Engineer: A phenylalanine on one of the target's strands lies beside an alanine-rich helix, and our minibinder is modelled against both. The target is bacterial 2-amino-4-hydroxy-6-hydroxymethyldihydropteridine pyrophosphokinase.

Target sequence: MVWVLIGLGSNRGDSVAIVTEAMDRLASFAAGEIRRSALWRTSPVDCPPDSGDFVNAAAAFRPAAGLTPEALLAGLKALEREYGRAAATVRNAPRELDLDLLLFGDETRDAADFVLPHPRAVDRRFVLAPAAEVLPDAVWPGTGRRVRDLLAALDSDEVVARLGAPAERSGG

Starting binder: QRLSESQIAVIALILFFIRRELRRGEASESEREFYRRVLEEFREQAEEDGTDDEELAELLSEVMRLLDQ

Folding the sequences together gives this model.
Amino acid sequence: MVWVLIGLGSNRGDSVAIVTEAMDRLASFAAGEIRRSALWRTSPVDCPPDSGDFVNAAAAFRPAAGLTPEALLAGLKALEREYGRAAATVRNAPRELDLDLLLFGDETRDAADFVLPHPRAVDRRFVLAPAAEVLPDAVWPGTGRRVRDLLAALDSDEVVARLGAPAERSGG
Amino acid sequence: QRLSESQIAVIALILFFIRRELRRGEASESEREFYRRVLEEFREQAEEDGTDDEELAELLSEVMRLLDQ
Repeated sequence: MVWVLIGLGSNRGDSVAIVTEAMDRLASFAAGEIRRSALWRTSPVDCPPDSGDFVNAAAAFRPAAGLTPEALLAGLKALEREYGRAAATVRNAPRELDLDLLLFGDETRDAADFVLPHPRAVDRRFVLAPAAEVLPDAVWPGTGRRVRDLLAALDSDEVVARLGAPAERSGG
Repeated sequence: QRLSESQIAVIALILFFIRRELRRGEASESEREFYRRVLEEFREQAEEDGTDDEELAELLSEVMRLLDQ
């Protein structure tokens, strides 16, 4: 069974609402229900010092029939652009929404403009913690390890805090 | 073999997103190259499956033209 795993993040604007709405928007790419993690608050890593805390989450779904990793990535980029209308800054500025394609079944890509699975996710607690809530048993290609085991073995000083119940569908 | 209705809907959704981004001038040159590869996949998929969805074919052609601008 093929599962897609998406990482979501926001550190600008109403981040809880943005991430919640973005998870609803992912339904367009899914064949069936979307698994949604709780929201997580995290301290910024590799961001400008004045960035705020992130809200992070993960979503998992079976891809709509015929959807390829490349097509999905294009759709995710387009969705990000809807939330980030201001002209892009040159640096890692805060953004209303980041969407990362983490896994697409056991697919791999190693192209300059597309690396799959996401190359740095396995070292980041703010990615793996929500991911383990939705796809704990998925095997990360190239590692032979399940998401839950990658999280358990992660030796990181990152501080992450789970917020209340999993995100609910935002109003339409 | 023809594309299913659900496959057509997903392709159209992605094409609508790309078209909007291109019309707004919001795609970089590297993003335009990536989108071109995605559209080529859609075109090949439609040709192999023999799809007769005229609205999808028109949308695909329109987005290809925008990418060539």

Analyst: Every structure and outcome here is computed, and none is measured.

Engineer: Would the binder be predicted to bind better or worse after E33R?

Analyst: Worse, apparently. Binder E33, on the second helix, has no lasting contact with the target, yet with arginine the complex cannot be modelled reliably. The contacts don't explain it.

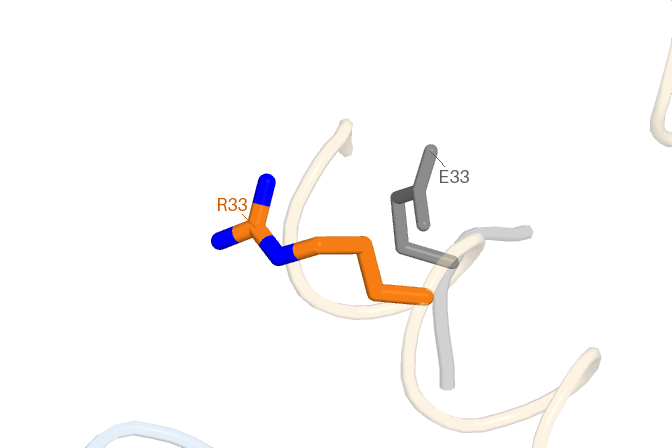
E33R, with no target residue near enough to draw; close-ups show the old side chain in gray, the new in orange and target residues in blue. Dashes in these pictures mark polar contacts in a single prediction; the text follows the consensus of the predictions, so the two can differ.

Engineer: Any predicted binding penalty from F34Y?

Analyst: Yes, a large one. Binder F34 rests against target E70, L73, A74 and F114, where helix meets strand. With tyrosine, the binder's placement becomes uncertain. The added hydroxyl may lack room or a hydrogen-bond partner.

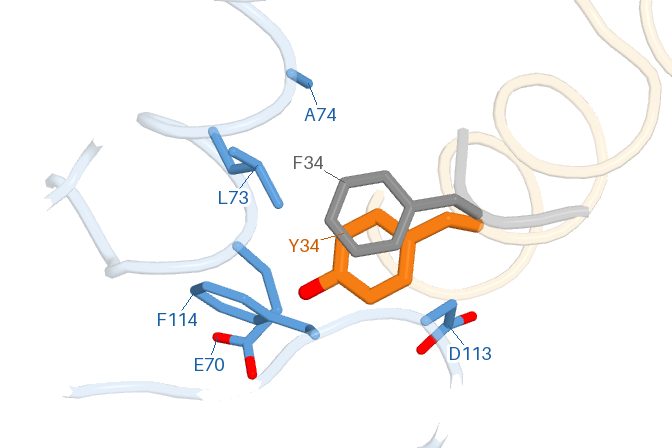
F34Y laid onto the earlier pose, with target E70, L73, A74, D113 and F114.

Engineer: Does I14T help or hurt in the predictions?

Analyst: It hurts badly. I14, on the binder's first helix, lies against target A71, and threonine leaves no dependable model. A smaller, polar side chain probably covers that nonpolar surface poorly.

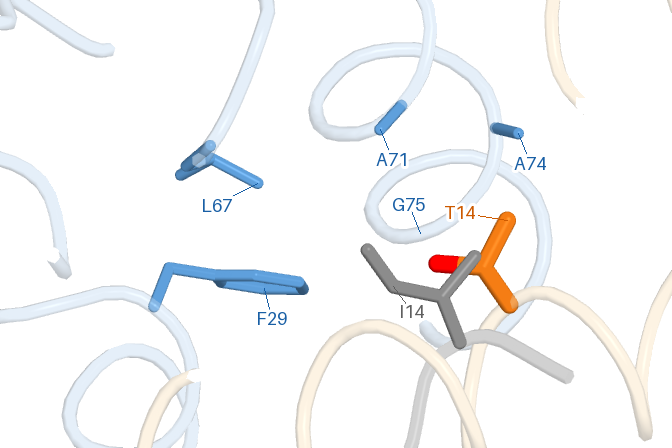
I14T near target F29, L67, A71, A74 and G75.

Engineer: If we introduced F42A, should we expect the binder to improve?

Analyst: No, expect a steep decline. Binder F42 meets target A71 from the second helix. Without the ring, the docking is unresolved, perhaps because alanine cannot reach so short a partner.

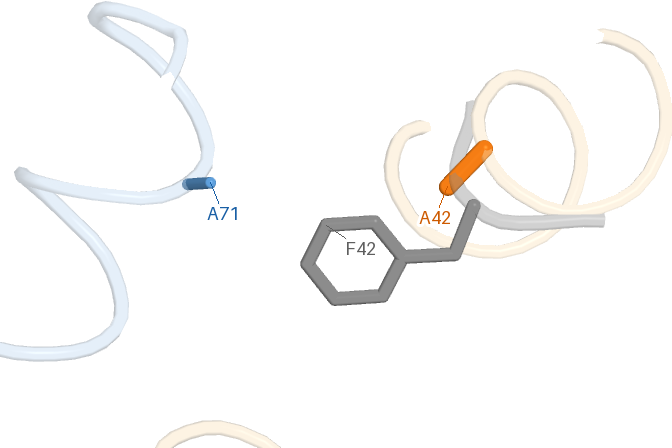
F42A laid onto the earlier pose, with target A71.

Engineer: Relative to the running best, would I14Y be expected to raise or lower binding?

Analyst: Lower it sharply, most likely. Isoleucine's fit against target A71 again gives way to an uncertain arrangement. Tyrosine is larger and threonine smaller, but both add a hydroxyl, so this spot seems to prefer a medium-sized hydrocarbon.

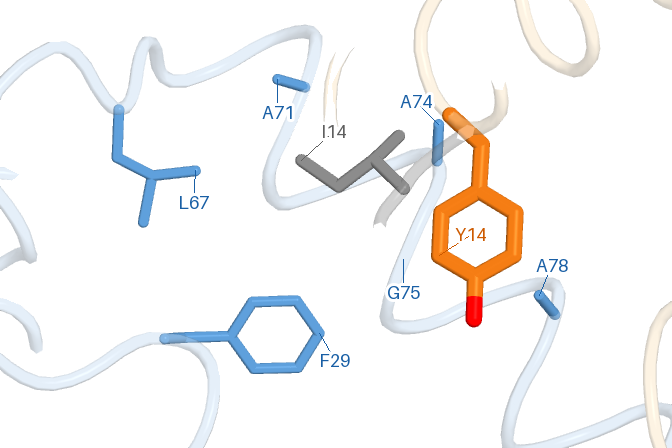
I14Y near target F29, L67, A71, A74, G75 and A78.

Engineer: Is predicted binding better or worse after I18V?

Analyst: Much worse. I18, on the binder's first helix, only grazes target A74, yet valine leaves the complex poorly defined. So light a contact hardly explains that. The missing carbon might support the binder's own packing.

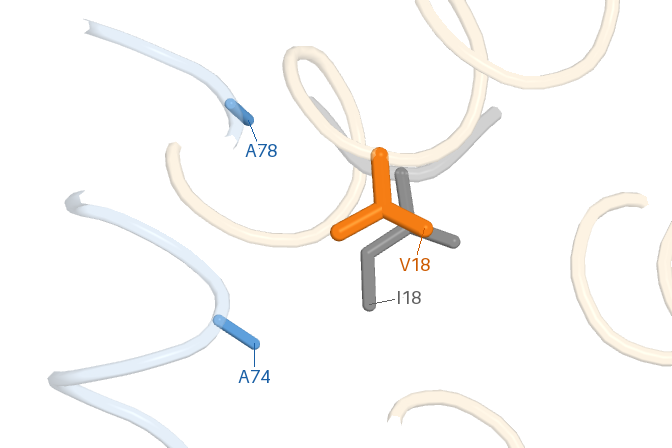
I18V near target A74 and A78.

Engineer: Should we expect a binding penalty from F17E?

Analyst: Yes, a heavy one. Binder F17 covers target A78, further along the same target helix. Glutamate yields no trustworthy placement, plausibly because it replaces a broad nonpolar surface with a charge that is costly to bury.

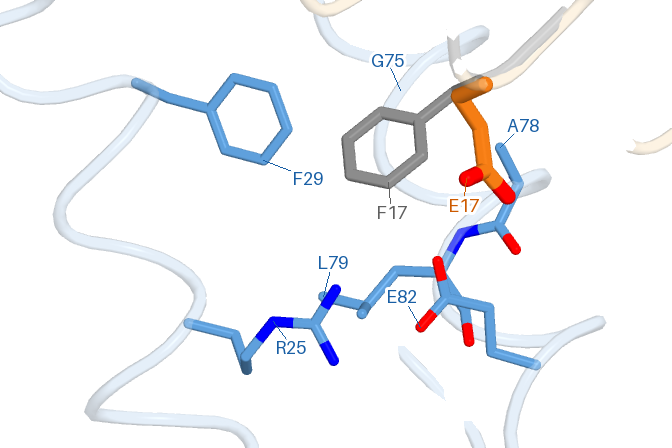
F17E laid onto the earlier pose, with target R25, F29, G75, A78, L79 and E82.

Engineer: Is F34H predicted to help or hurt?

Analyst: It hurts a great deal. Phenylalanine nestles against target L73, A74 and F114, while histidine gives no clear docking. Like tyrosine, it keeps a ring but adds polarity, which this patch appears to dislike.

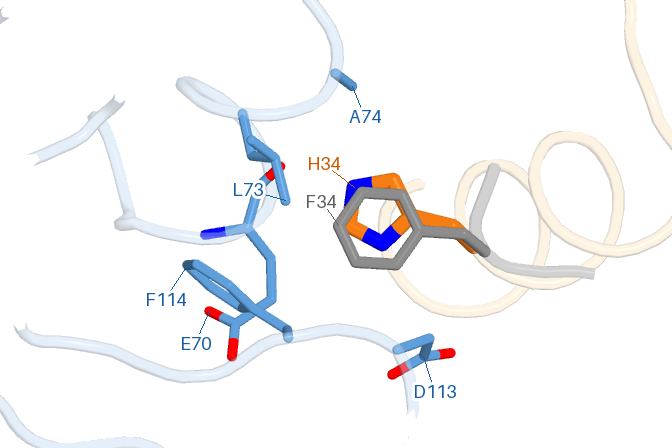
F34H laid onto the earlier pose, with target E70, L73, A74, D113 and F114.

Engineer: If the next step is A46M, should we expect improvement?

Analyst: Yes, improvement is expected, and this becomes the running best. Neither alanine nor methionine holds a contact with the target from this spot on the binder's second helix, so the contacts offer no explanation. The longer side chain might pack better within the binder.

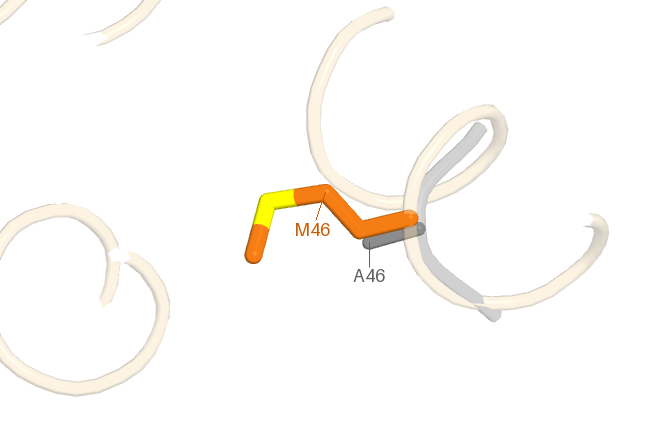
A46M, with no target residue near enough to draw.

Engineer: With M46 carried forward, would V38T be expected to raise or lower binding?

Analyst: Lower it greatly, most likely. V38, on the binder's second helix, sits against target E70 and A71, and threonine leaves its position on the target in doubt. The two side chains have nearly the same shape, which points to the hydroxyl as the problem.

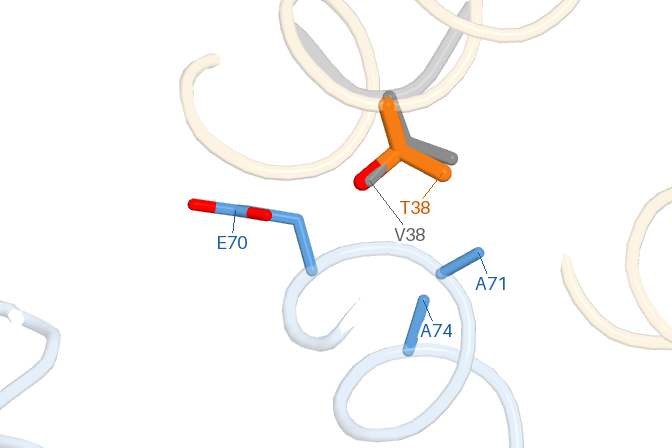
V38T near target E70, A71 and A74.

Engineer: Would modelled binding be better or worse after R20D?

Analyst: Worse, apparently. R20, on the binder's first helix, leans on target E82 and forms a salt bridge with it, though it also lies near the positive target R85. Aspartate keeps no regular contact. Its negative charge may be unwelcome near E82, and it is also a poor helix former.

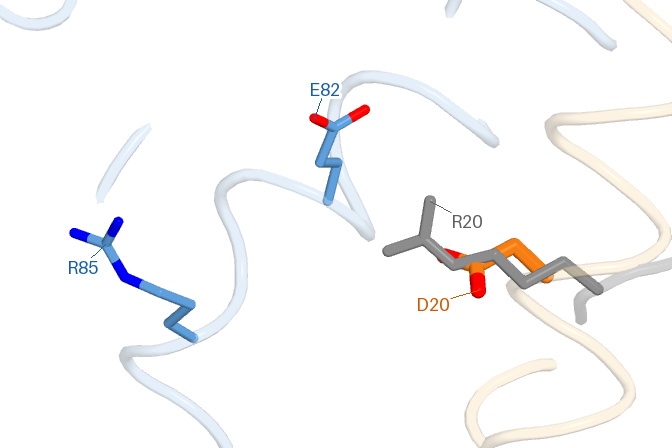
R20D near target E82 and R85.

Engineer: Any predicted penalty from F34H now that the binder carries M46?

Analyst: Yes, a large one again. The packing against target E70, L73, A74 and F114 is replaced by an unreliable model. Whatever M46 contributes, it does not offset histidine here.

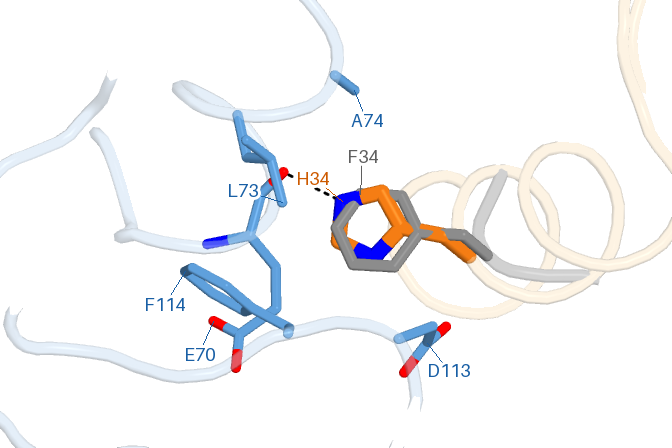
F34H near target E70, L73, A74, D113 and F114.

Engineer: Does R20K help or hurt, as computed?

Analyst: Neither, so the running best keeps arginine. Lysine loses the salt bridge to target E82 and settles on no other partner, which suggests the bridge is dispensable. Aspartate's penalty then more likely reflects its own charge or helix preference.

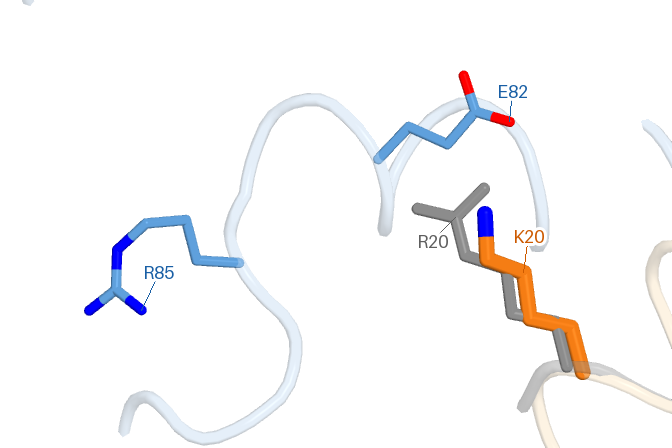
R20K near target E82 and R85.

Engineer: If we introduced R20P, should we expect a gain?

Analyst: No, expect a severe decline. Arginine's contact with target E82 gives way to an ill-defined complex. Since lysine manages without that contact, the likelier cause is proline disrupting the binder's first helix, as it has no backbone NH to donate.

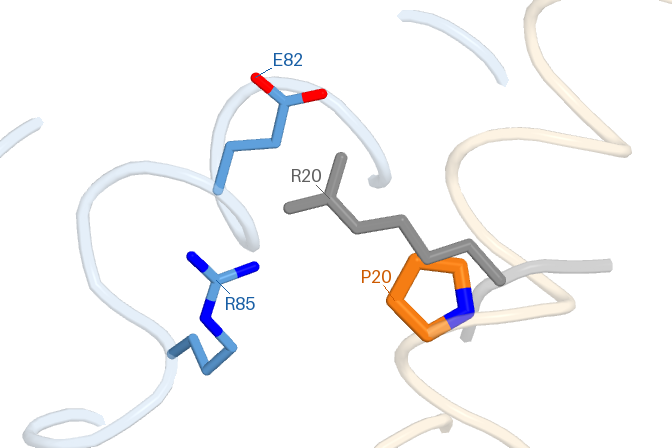
R20P laid onto the earlier pose, with target E82 and R85.

Engineer: Relative to the running best, would F34I be expected to raise or lower binding?

Analyst: Raise it substantially, most likely, making this the new running best. Binder I34 keeps target E70 and F114, gives up L73 and A74, and picks up D113.

The whole binder shifts too. Its V10 now meets target S28 and F29, and its L13 meets target A78. Binder Q7 stops packing against target A65, and binder E31 loses its salt bridge to target R81, while binder R24 moves away from the like charge of target R85. Isoleucine stays nonpolar, unlike tyrosine or histidine, and being smaller than phenylalanine it may let both helices seat more closely.

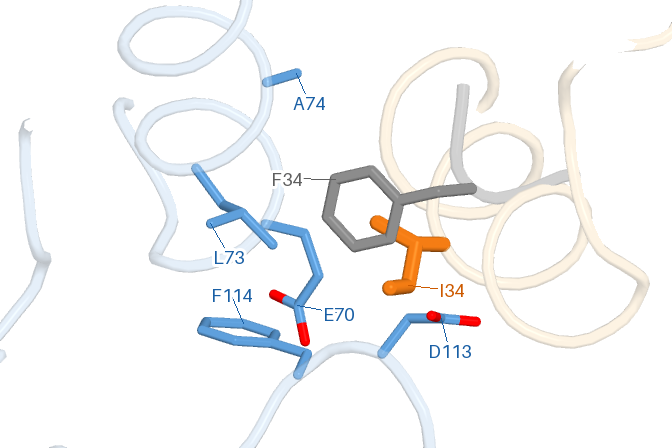
F34I near target E70, L73, A74, D113 and F114.

Engineer: Which design comes out best overall?

Analyst: The one carrying the mutations F34I+A46M. It is predicted to bind far better than the start, and its interface is modelled with confidence.

Final binder: QRLSESQIAVIALILFFIRRELRRGEASESEREIYRRVLEEFREQMEEDGTDDEELAELLSEVMRLLDQ

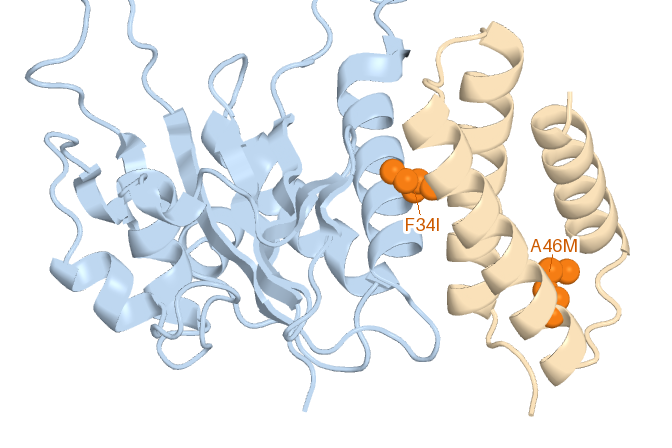
The final complex, with the target in pale blue, the binder in pale orange and the side chains changed by F34I+A46M as orange spheres.

Engineer: So what does this target want from a binder?

Analyst: The predictions favor nonpolar side chains covering the small residues of the target helix. Binder I14 lies over target A71, A74 and G75, binder F17 over target K77 and A78, and binder V38 and F42 meet at target A71. They favor a medium-sized hydrocarbon at 14, a large nonpolar side chain at 17 and 42, and valine over threonine at 38. At 34, facing target E70, D113 and F114, isoleucine beats every ring tried. Binder I18 and M46 are also favored, although contacts don't show why.

Polar contacts line the rim of the final model. Binder E21 and E26 pair with target R81, binder E31 with target K77, and binder R37 with target E70, though no step tests these pairs individually. Binder position 20 accepted either arginine or lysine before the shift.

The predictions argue against hydroxyls or other polar groups in the central patch, shrinking I18 or F42, arginine at 33, and aspartate or especially proline at 20.